Q: The target is a GNAT family N-acetyltransferase from Croceicoccus.

Target sequence: MGSGTLFIRSENLFLRPAWPEDRANIDRAGVPAAHDPLRAAELAHPLIVTMPTIGQDRVAGTAGFIVRKGRWQPRIWLAPAFRHLGLFEEVEEAVLTLMAQLPDPSGPRTMPGVELQAA

Starting minibinder: SSKSEEYVRQFDAIYDKYKDDPKALFEHAAELLKTAIAEQEADGGADPEAIADLKDALAIAELILENLDKITPKQFRRAIKDIREILANV

Predicted complex (target, then binder):
């Protein structure tokens, strides 16, 4: 229900869902397969990271979540050009803020096929 | 590598000369990085991770040069610090 749109604005960055139109920009940024927000099968809530002051469509990095041992675990990647501007801590804080908004991946509705999510 | 001290000396000289001129600073830093990459790629014993780090450093210098008016003083300082550290660890 309406929760497919995660975004957050931080001091220097904007994190938003990846769209098919981002394909060329994702490729240009050199995003590794495990972090590719349009292709990585294990990556939940995939996001692109942009730095609006630098460029509107330039991919600065990617973010998202994997499930490890029943918990969300952040996955963050920054393009090489953006690793040395002091932005990683900012991305990490933004991603953790978004993670706090997510439902528990292994919450009380742990049995497959149980209609608790419908109720 | 045997050349990391030389690269750092060259970077420090660039910084001392151009610290008040970010365009010149990063233009010269980019040229030093290109030279370091070429030298390390030609060295059969060079660490591939050090070469990758040098290429990352060149990428930030080039981003800064493309966007000089959009880079904050804090971001300039972090880039300068990190480029020097990468050169020191070649």
């Amino acid at each position: 229900m309406g929760s497919g749109t995660l975004f957050i604005r931080s001091e220097n960055l904007f994190l938003r869902p990846a769209w098919p139109e981002d394909r060329a920009n994702i490729d240009r940024a050199g995003v590794p397969a495990a972090h590719d927000p349009l292709r990585a099968a294990e990556l939940a809530h995939p996001l692109i990271v942009t730095m609006p002051t630098i460029g509107q469509d330039r991919v600065a990095g990617t973010a998202g979540f994997i499930v490890r041992k029943g918990r969300w675990q952040p996955r963050i990647w920054l393009a090489p050009a953006f690793r040395h501007l002091g932005l990683f801590e900012e991305v990490e804080e933004a991603v953790l803020t978004l993670m706090a908004q997510l439902p528990d991946p292994s919450g009380p509705r742990t049995m497959p096929g149980v209609e608790l999510q419908a109720a | 590598s045997s050349k990391s001290e030389e690269y750092v000396r060259q970077f420090d000289a660039i910084y001392d000369k151009y610290k008040d001129d970010p365009k010149a600073l990063f233009e010269h830093a980019a040229e030093l990085l290109k030279t370091a990459i070429a030298e390390q790629e030609a060295d059969g014993g060079a660490d591939p991770e050090a070469i990758a780090d040098l290429k990352d450093a060149l990428a930030i210098a080039e981003l800064i040069l493309e966007n000089l008016d959009k880079i904050t003083p804090k971001q300039f300082r972090r880039a300068i610090k990190d480029i020097r550290e990468i050169l020191a660890n070649v």

All structures and binding outcomes here are computed rather than measured.

What does the binder swap Q75M do?

A: It is predicted to be harmless, with no real gain. Gln75, on the binder's fourth helix, rests against target Leu85. Methionine keeps that contact and also reaches target Asn12 and Met51, so touching more residues is not enough here. The starting design remains the parent, the best so far and the basis for further swaps.

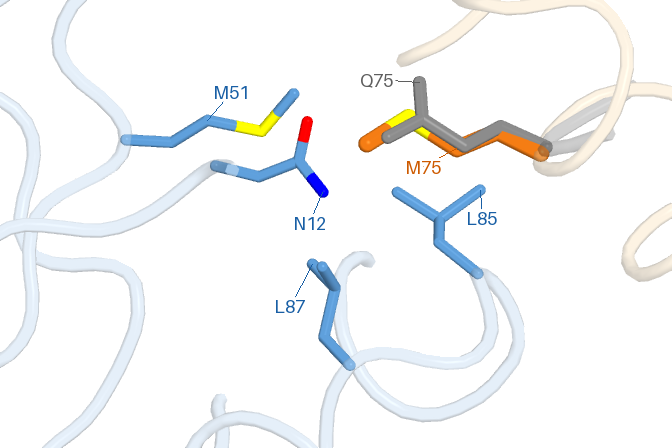
Q75M near target Asn12, Met51 and Leu85, with the old side chain gray, the new one orange and target residues blue. Dashes in these pictures mark polar contacts in a single prediction; the text follows the consensus of the predictions, so the two can differ.

Q: What about L63T with D82N?

A: The pair is predicted to weaken binding greatly. In the parent, Leu63 on helix 3 lies against target Ala81 and Phe82, while Asp82 on helix 4 hydrogen-bonds to target His84. The swaps shrink a hydrophobic side chain and remove a charge. No reliable binding arrangement emerges, and either swap could be responsible.

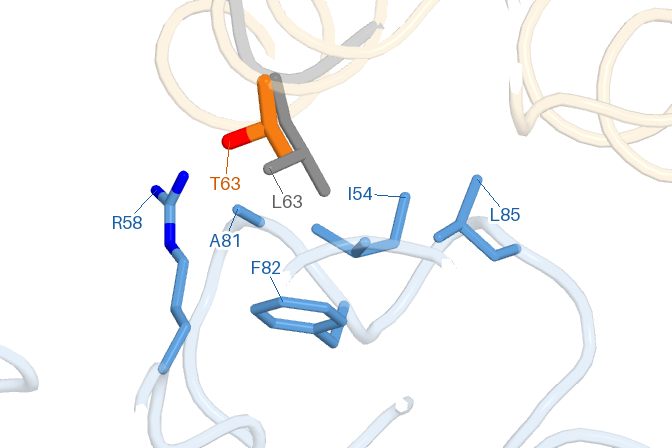
L63T overlaid on the parent's pose, near target Ala81 and Phe82.

Q: And L63N alone?

A: This design is predicted to bind far more weakly, and its position on the target is uncertain. Asparagine is close to leucine in size but polar, which suggests that target Ala81 and Phe82 need a hydrophobic partner.

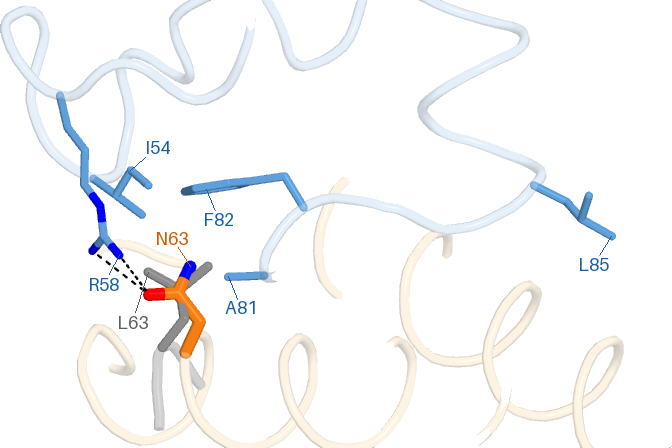
L63N beside target Ala81, Phe82 and Leu85.

Q: How does L63R fare with Q75M?

A: They are expected to hurt badly, leaving no dependable model of the complex. Since Q75M alone changes little, arginine is the likelier cause: it puts a charge where leucine covers the target's nonpolar Ala81 and Phe82.

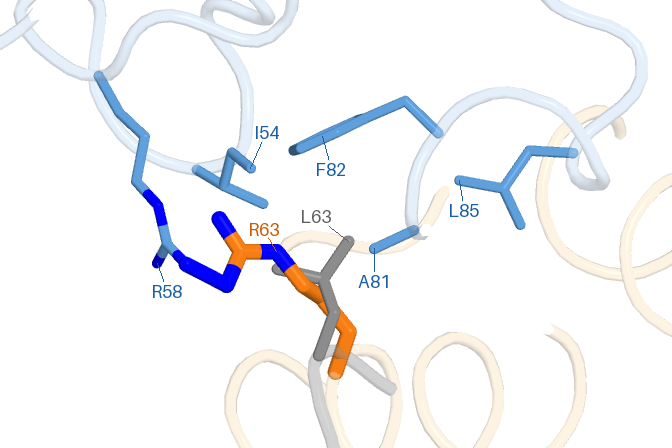
L63R with target Arg58, Ala81 and Phe82.

Q: What happens with A79F and D82N, both on helix 4?

A: They are expected to reduce affinity sharply. Both original residues hydrogen-bond to target His84, Ala79 doing so backbone to backbone. A bulky ring might prevent that close approach, or losing aspartate's charge might matter, but the design cannot be placed reliably enough to tell.

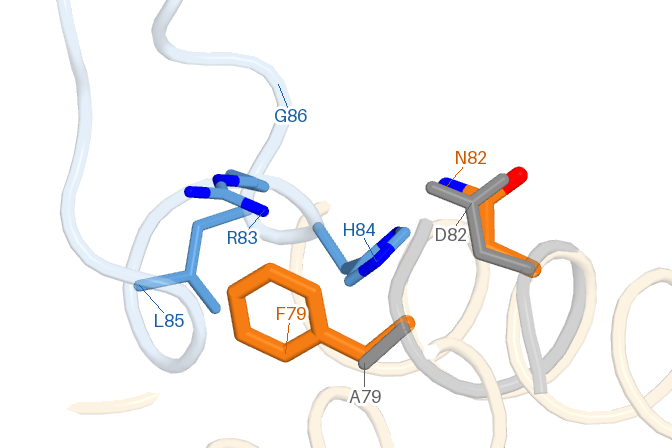
A79F and D82N overlaid on the parent's pose, near target His84 and Leu85.

Q: Suppose the swaps are D56N and D82S?

A: The combination is predicted to be very harmful, with no trustworthy bound structure. Asp56 on binder helix 3 touches target Pro80 and forms a salt bridge with target Arg83, which neutral asparagine cannot do. Serine may also be too short to reach target His84. The two effects cannot be separated.

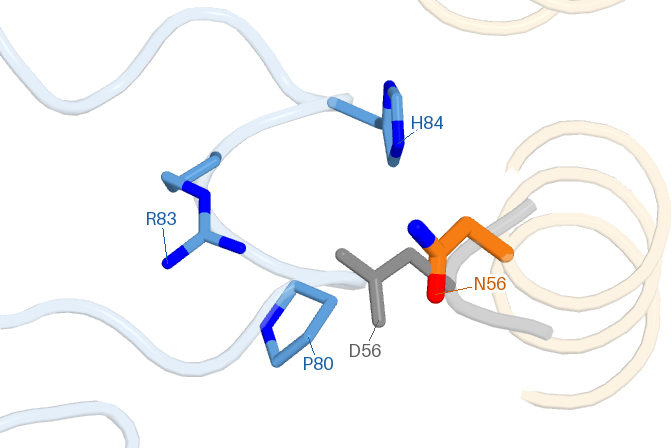
D56N near target Pro80, Arg83 and His84.

Q: What does A59L do?

A: Predicted binding is about the same. On helix 3, leucine touches target Ala81 just as alanine does, while neighboring binder Ile60 loses contact with target Leu85. The extra bulk seems tolerated without being useful, so the starting design is still the parent.

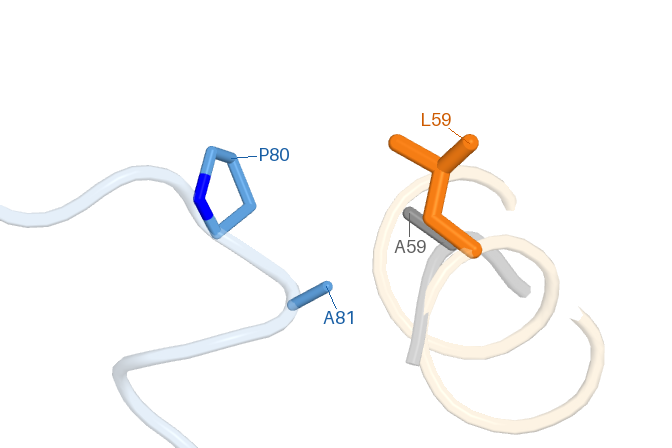
A59L beside target Pro80 and Ala81.

Q: And I60Y together with L63A?

A: This design is predicted to bind much more weakly, with no convincing fit to the target. In the parent, Ile60 lies against target His84 and Leu85. Tyrosine may crowd them, while alanine at binder position 63 would cover less of target Ala81 and Phe82. Either could explain the loss.

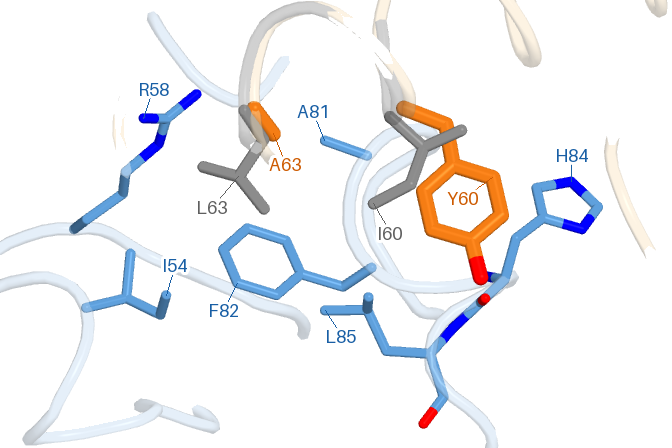
I60Y and L63A overlaid on the parent's pose, near target Ala81, Phe82, His84 and Leu85.

Q: What about N67F with R78M?

A: Together they are predicted to strengthen binding. In the binder loop after helix 3, Phe67 keeps asparagine's contact with target Ile54 and adds target Arg58, plausibly because a flat ring offers a broad packing surface. On helix 4, Met78 keeps arginine's contact with target Leu85 but loses Gly86.

Elsewhere, binder Lys74 gains a salt bridge to target Glu11, and binder Asp82 a hydrogen bond to the target's Leu85 backbone. Binder Ile60 and Gln75 let go of that leucine, and binder Ala79 loses its bond to target His84. Neither swap can be credited alone, and both enter the new parent.

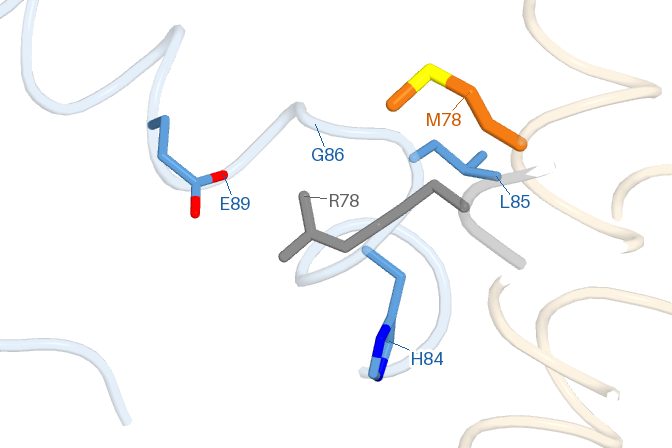
R78M near target His84, Leu85 and Gly86.

Q: How does F76K fare?

A: It is expected to help, and is carried forward. Neither residue at this helix 4 position touches the target steadily, so direct contacts do not explain the gain. The binder may settle differently: its Asp56 meets target Pro80, its Gln75 returns to target Leu85, and its Ala79 regains the bond to target His84. The recently gained salt bridge to target Glu11 and hydrogen bond to target Leu85 disappear.

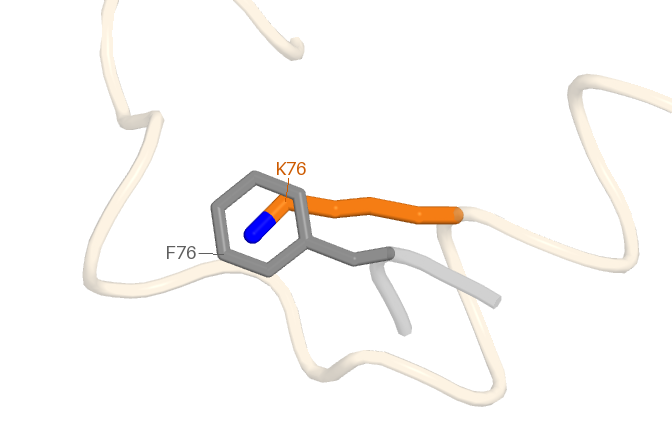
F76K, with no target residue close enough to be drawn.

Q: What do I60A and M78K do?

A: The design is predicted to bind far more tightly, and becomes the parent. Binder Ile60 touches target Ala81 and His84, whereas alanine touches only His84. Lys78 lies against target Leu85 and Gly86, as Met78 does once F76K is present. Binder Asp56 recovers its salt bridge with target Arg83, and binder Ala59 and Ile64 pick up target Pro80 and Leu85, respectively. A smaller residue at position 60 may let helix 3 sit closer, though neither swap is seen alone.

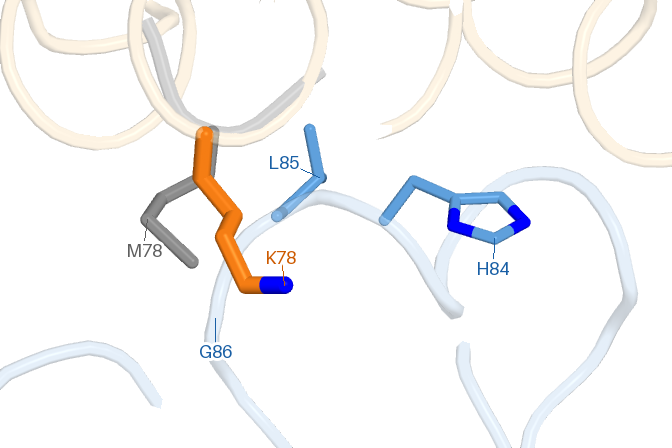
M78K beside target His84, Leu85 and Gly86.

Q: And L63F with F67V?

A: These swaps are expected to reduce affinity. Binder Phe63 keeps target Ala81 and Phe82 and extends to Ile54 and Arg58, while binder Val67 keeps target Ile54 but loses Arg58. The ring at position 63 may fit less well than leucine, or may fail to make up for the one removed at 67.

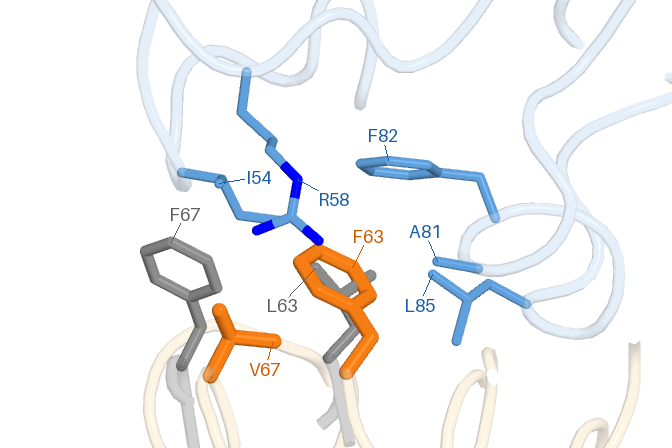
L63F and F67V among target Ile54, Arg58, Ala81 and Phe82.

Q: What if F67V comes with A59E?

A: That pair is predicted to weaken binding. Binder Val67 again loses target Arg58, and glutamate only grazes target Pro80 and Ala81, nonpolar residues that alanine rests against. The shared loss hints that Phe67 matters, although a poorly matched charge could contribute here.

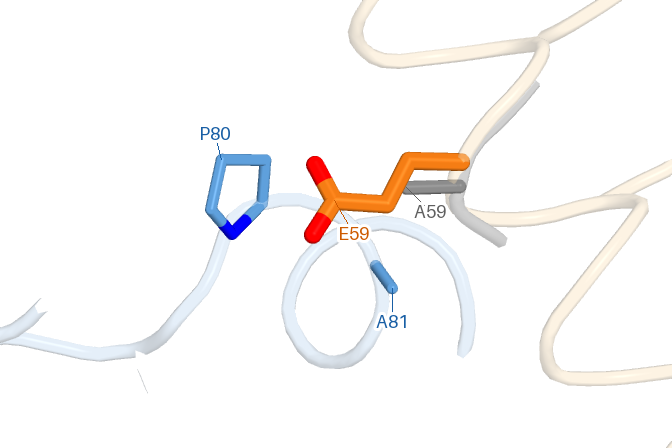
A59E near target Pro80 and Ala81.

Q: How about A60W with D82N?

A: They are predicted to be severely harmful, and the binder's placement becomes unreliable. Both parent residues touch target His84. Tryptophan may be too large there, in keeping with the Tyr60 design, but every design carrying D82N also fares badly, so the cause stays open.

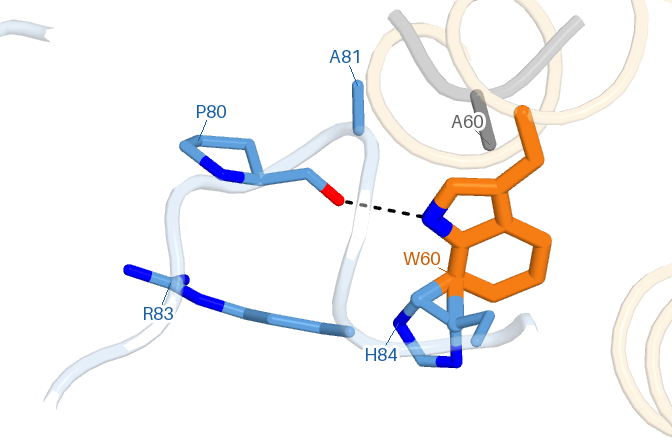
A60W near target Ala81, Arg83 and His84.

Q: What happens with A59F and K70L?

A: Expect this pair to hurt greatly. Binder Phe59 loses target Pro80 and scarcely reaches Ala81, while Leu70, in the loop, only brushes lysine's partner, target Thr53. The binder also loses the salt bridge from Asp56 to target Arg83 and the contact from Leu63 to target Ala81, as though helix 3 were displaced.

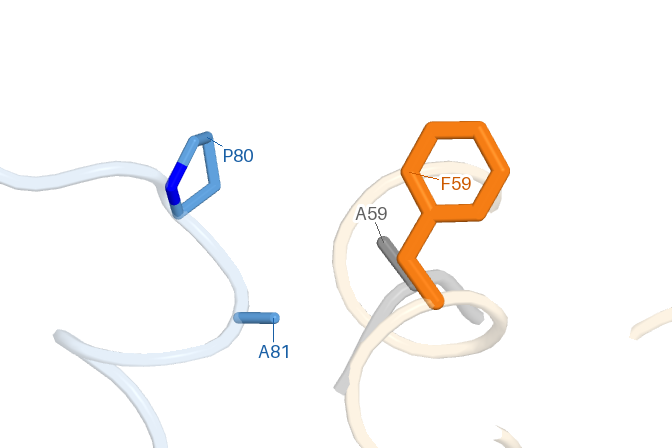
A59F beside target Pro80 and Ala81.

Q: And K70L by itself?

A: It is predicted to leave binding essentially unchanged, so the parent keeps lysine. Leucine trades contact with target Thr53 for Ile54. This points to A59F as the main problem in the preceding design, probably through its rigid bulk.

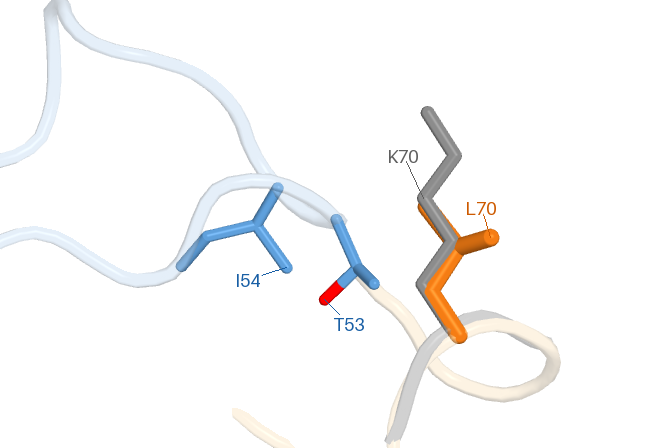
K70L beside target Thr53 and Ile54.

Q: What do L63H and I71Q do?

A: Binding is predicted to be much weaker, with no credible bound arrangement. In the parent, loop residue Ile71 only skims target Met51 and Ile54, whereas Leu63 covers target Ala81 and Phe82. Histidine's polarity is a reasonable suspect given L63N, though glutamine may add to the damage.

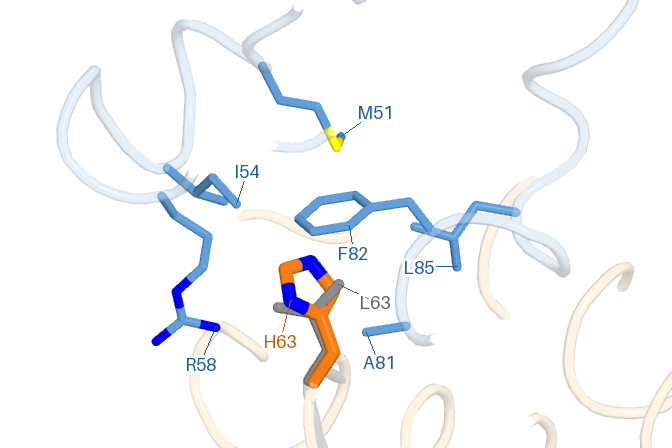
L63H overlaid on the parent's pose, near target Ile54, Ala81 and Phe82.

Q: Which design is best overall?

A: The one carrying I60A, N67F, F76K and R78K relative to the start. It is predicted to bind far more tightly than the starting design, and its interface is modelled with confidence.

Final sequence: SSKSEEYVRQFDAIYDKYKDDPKALFEHAAELLKTAIAEQEADGGADPEAIADLKDALAAAELILEFLDKITPKQKRKAIKDIREILANV

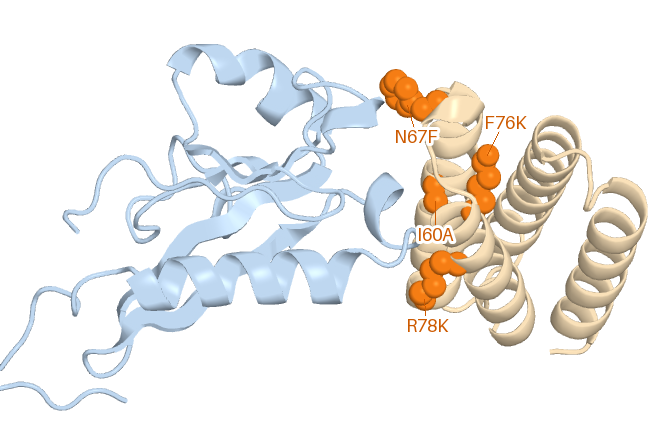
The whole final complex, with the target pale blue, the binder pale orange and side chains that differ from the start as orange spheres.

Q: So what does this target want from a binder?

A: The predictions favor two helices fitted against the target's stretch from Pro80 to Gly86. The clearest preference is a hydrophobic residue at binder position 63, with leucine the best of those tried, against target Ala81 and Phe82. Small residues suit binder positions 59 and 60, though 59 tolerates leucine.

In the favored design, binder Asp56 and Glu66 pair with target Arg83 and Arg58, and binder Ala79 and Asp82 hydrogen-bond to target His84. Binder Ile64, Gln75 and Lys78 gather around target Leu85, with Gln75 also bonding to target Asn12. The binder's aromatic Phe67 covers target Ile54 and Arg58, and its Lys76 appears to help indirectly. Binder positions 70 and 75 each accept a hydrophobic replacement without gain.

Above all, the predictions disfavor polar or charged residues at binder position 63, along with a bulky ring at 59. Large aromatics at 60 or 79, valine at 67, and removal of the acids at 56 or 82 also look risky, although that evidence comes only from paired swaps.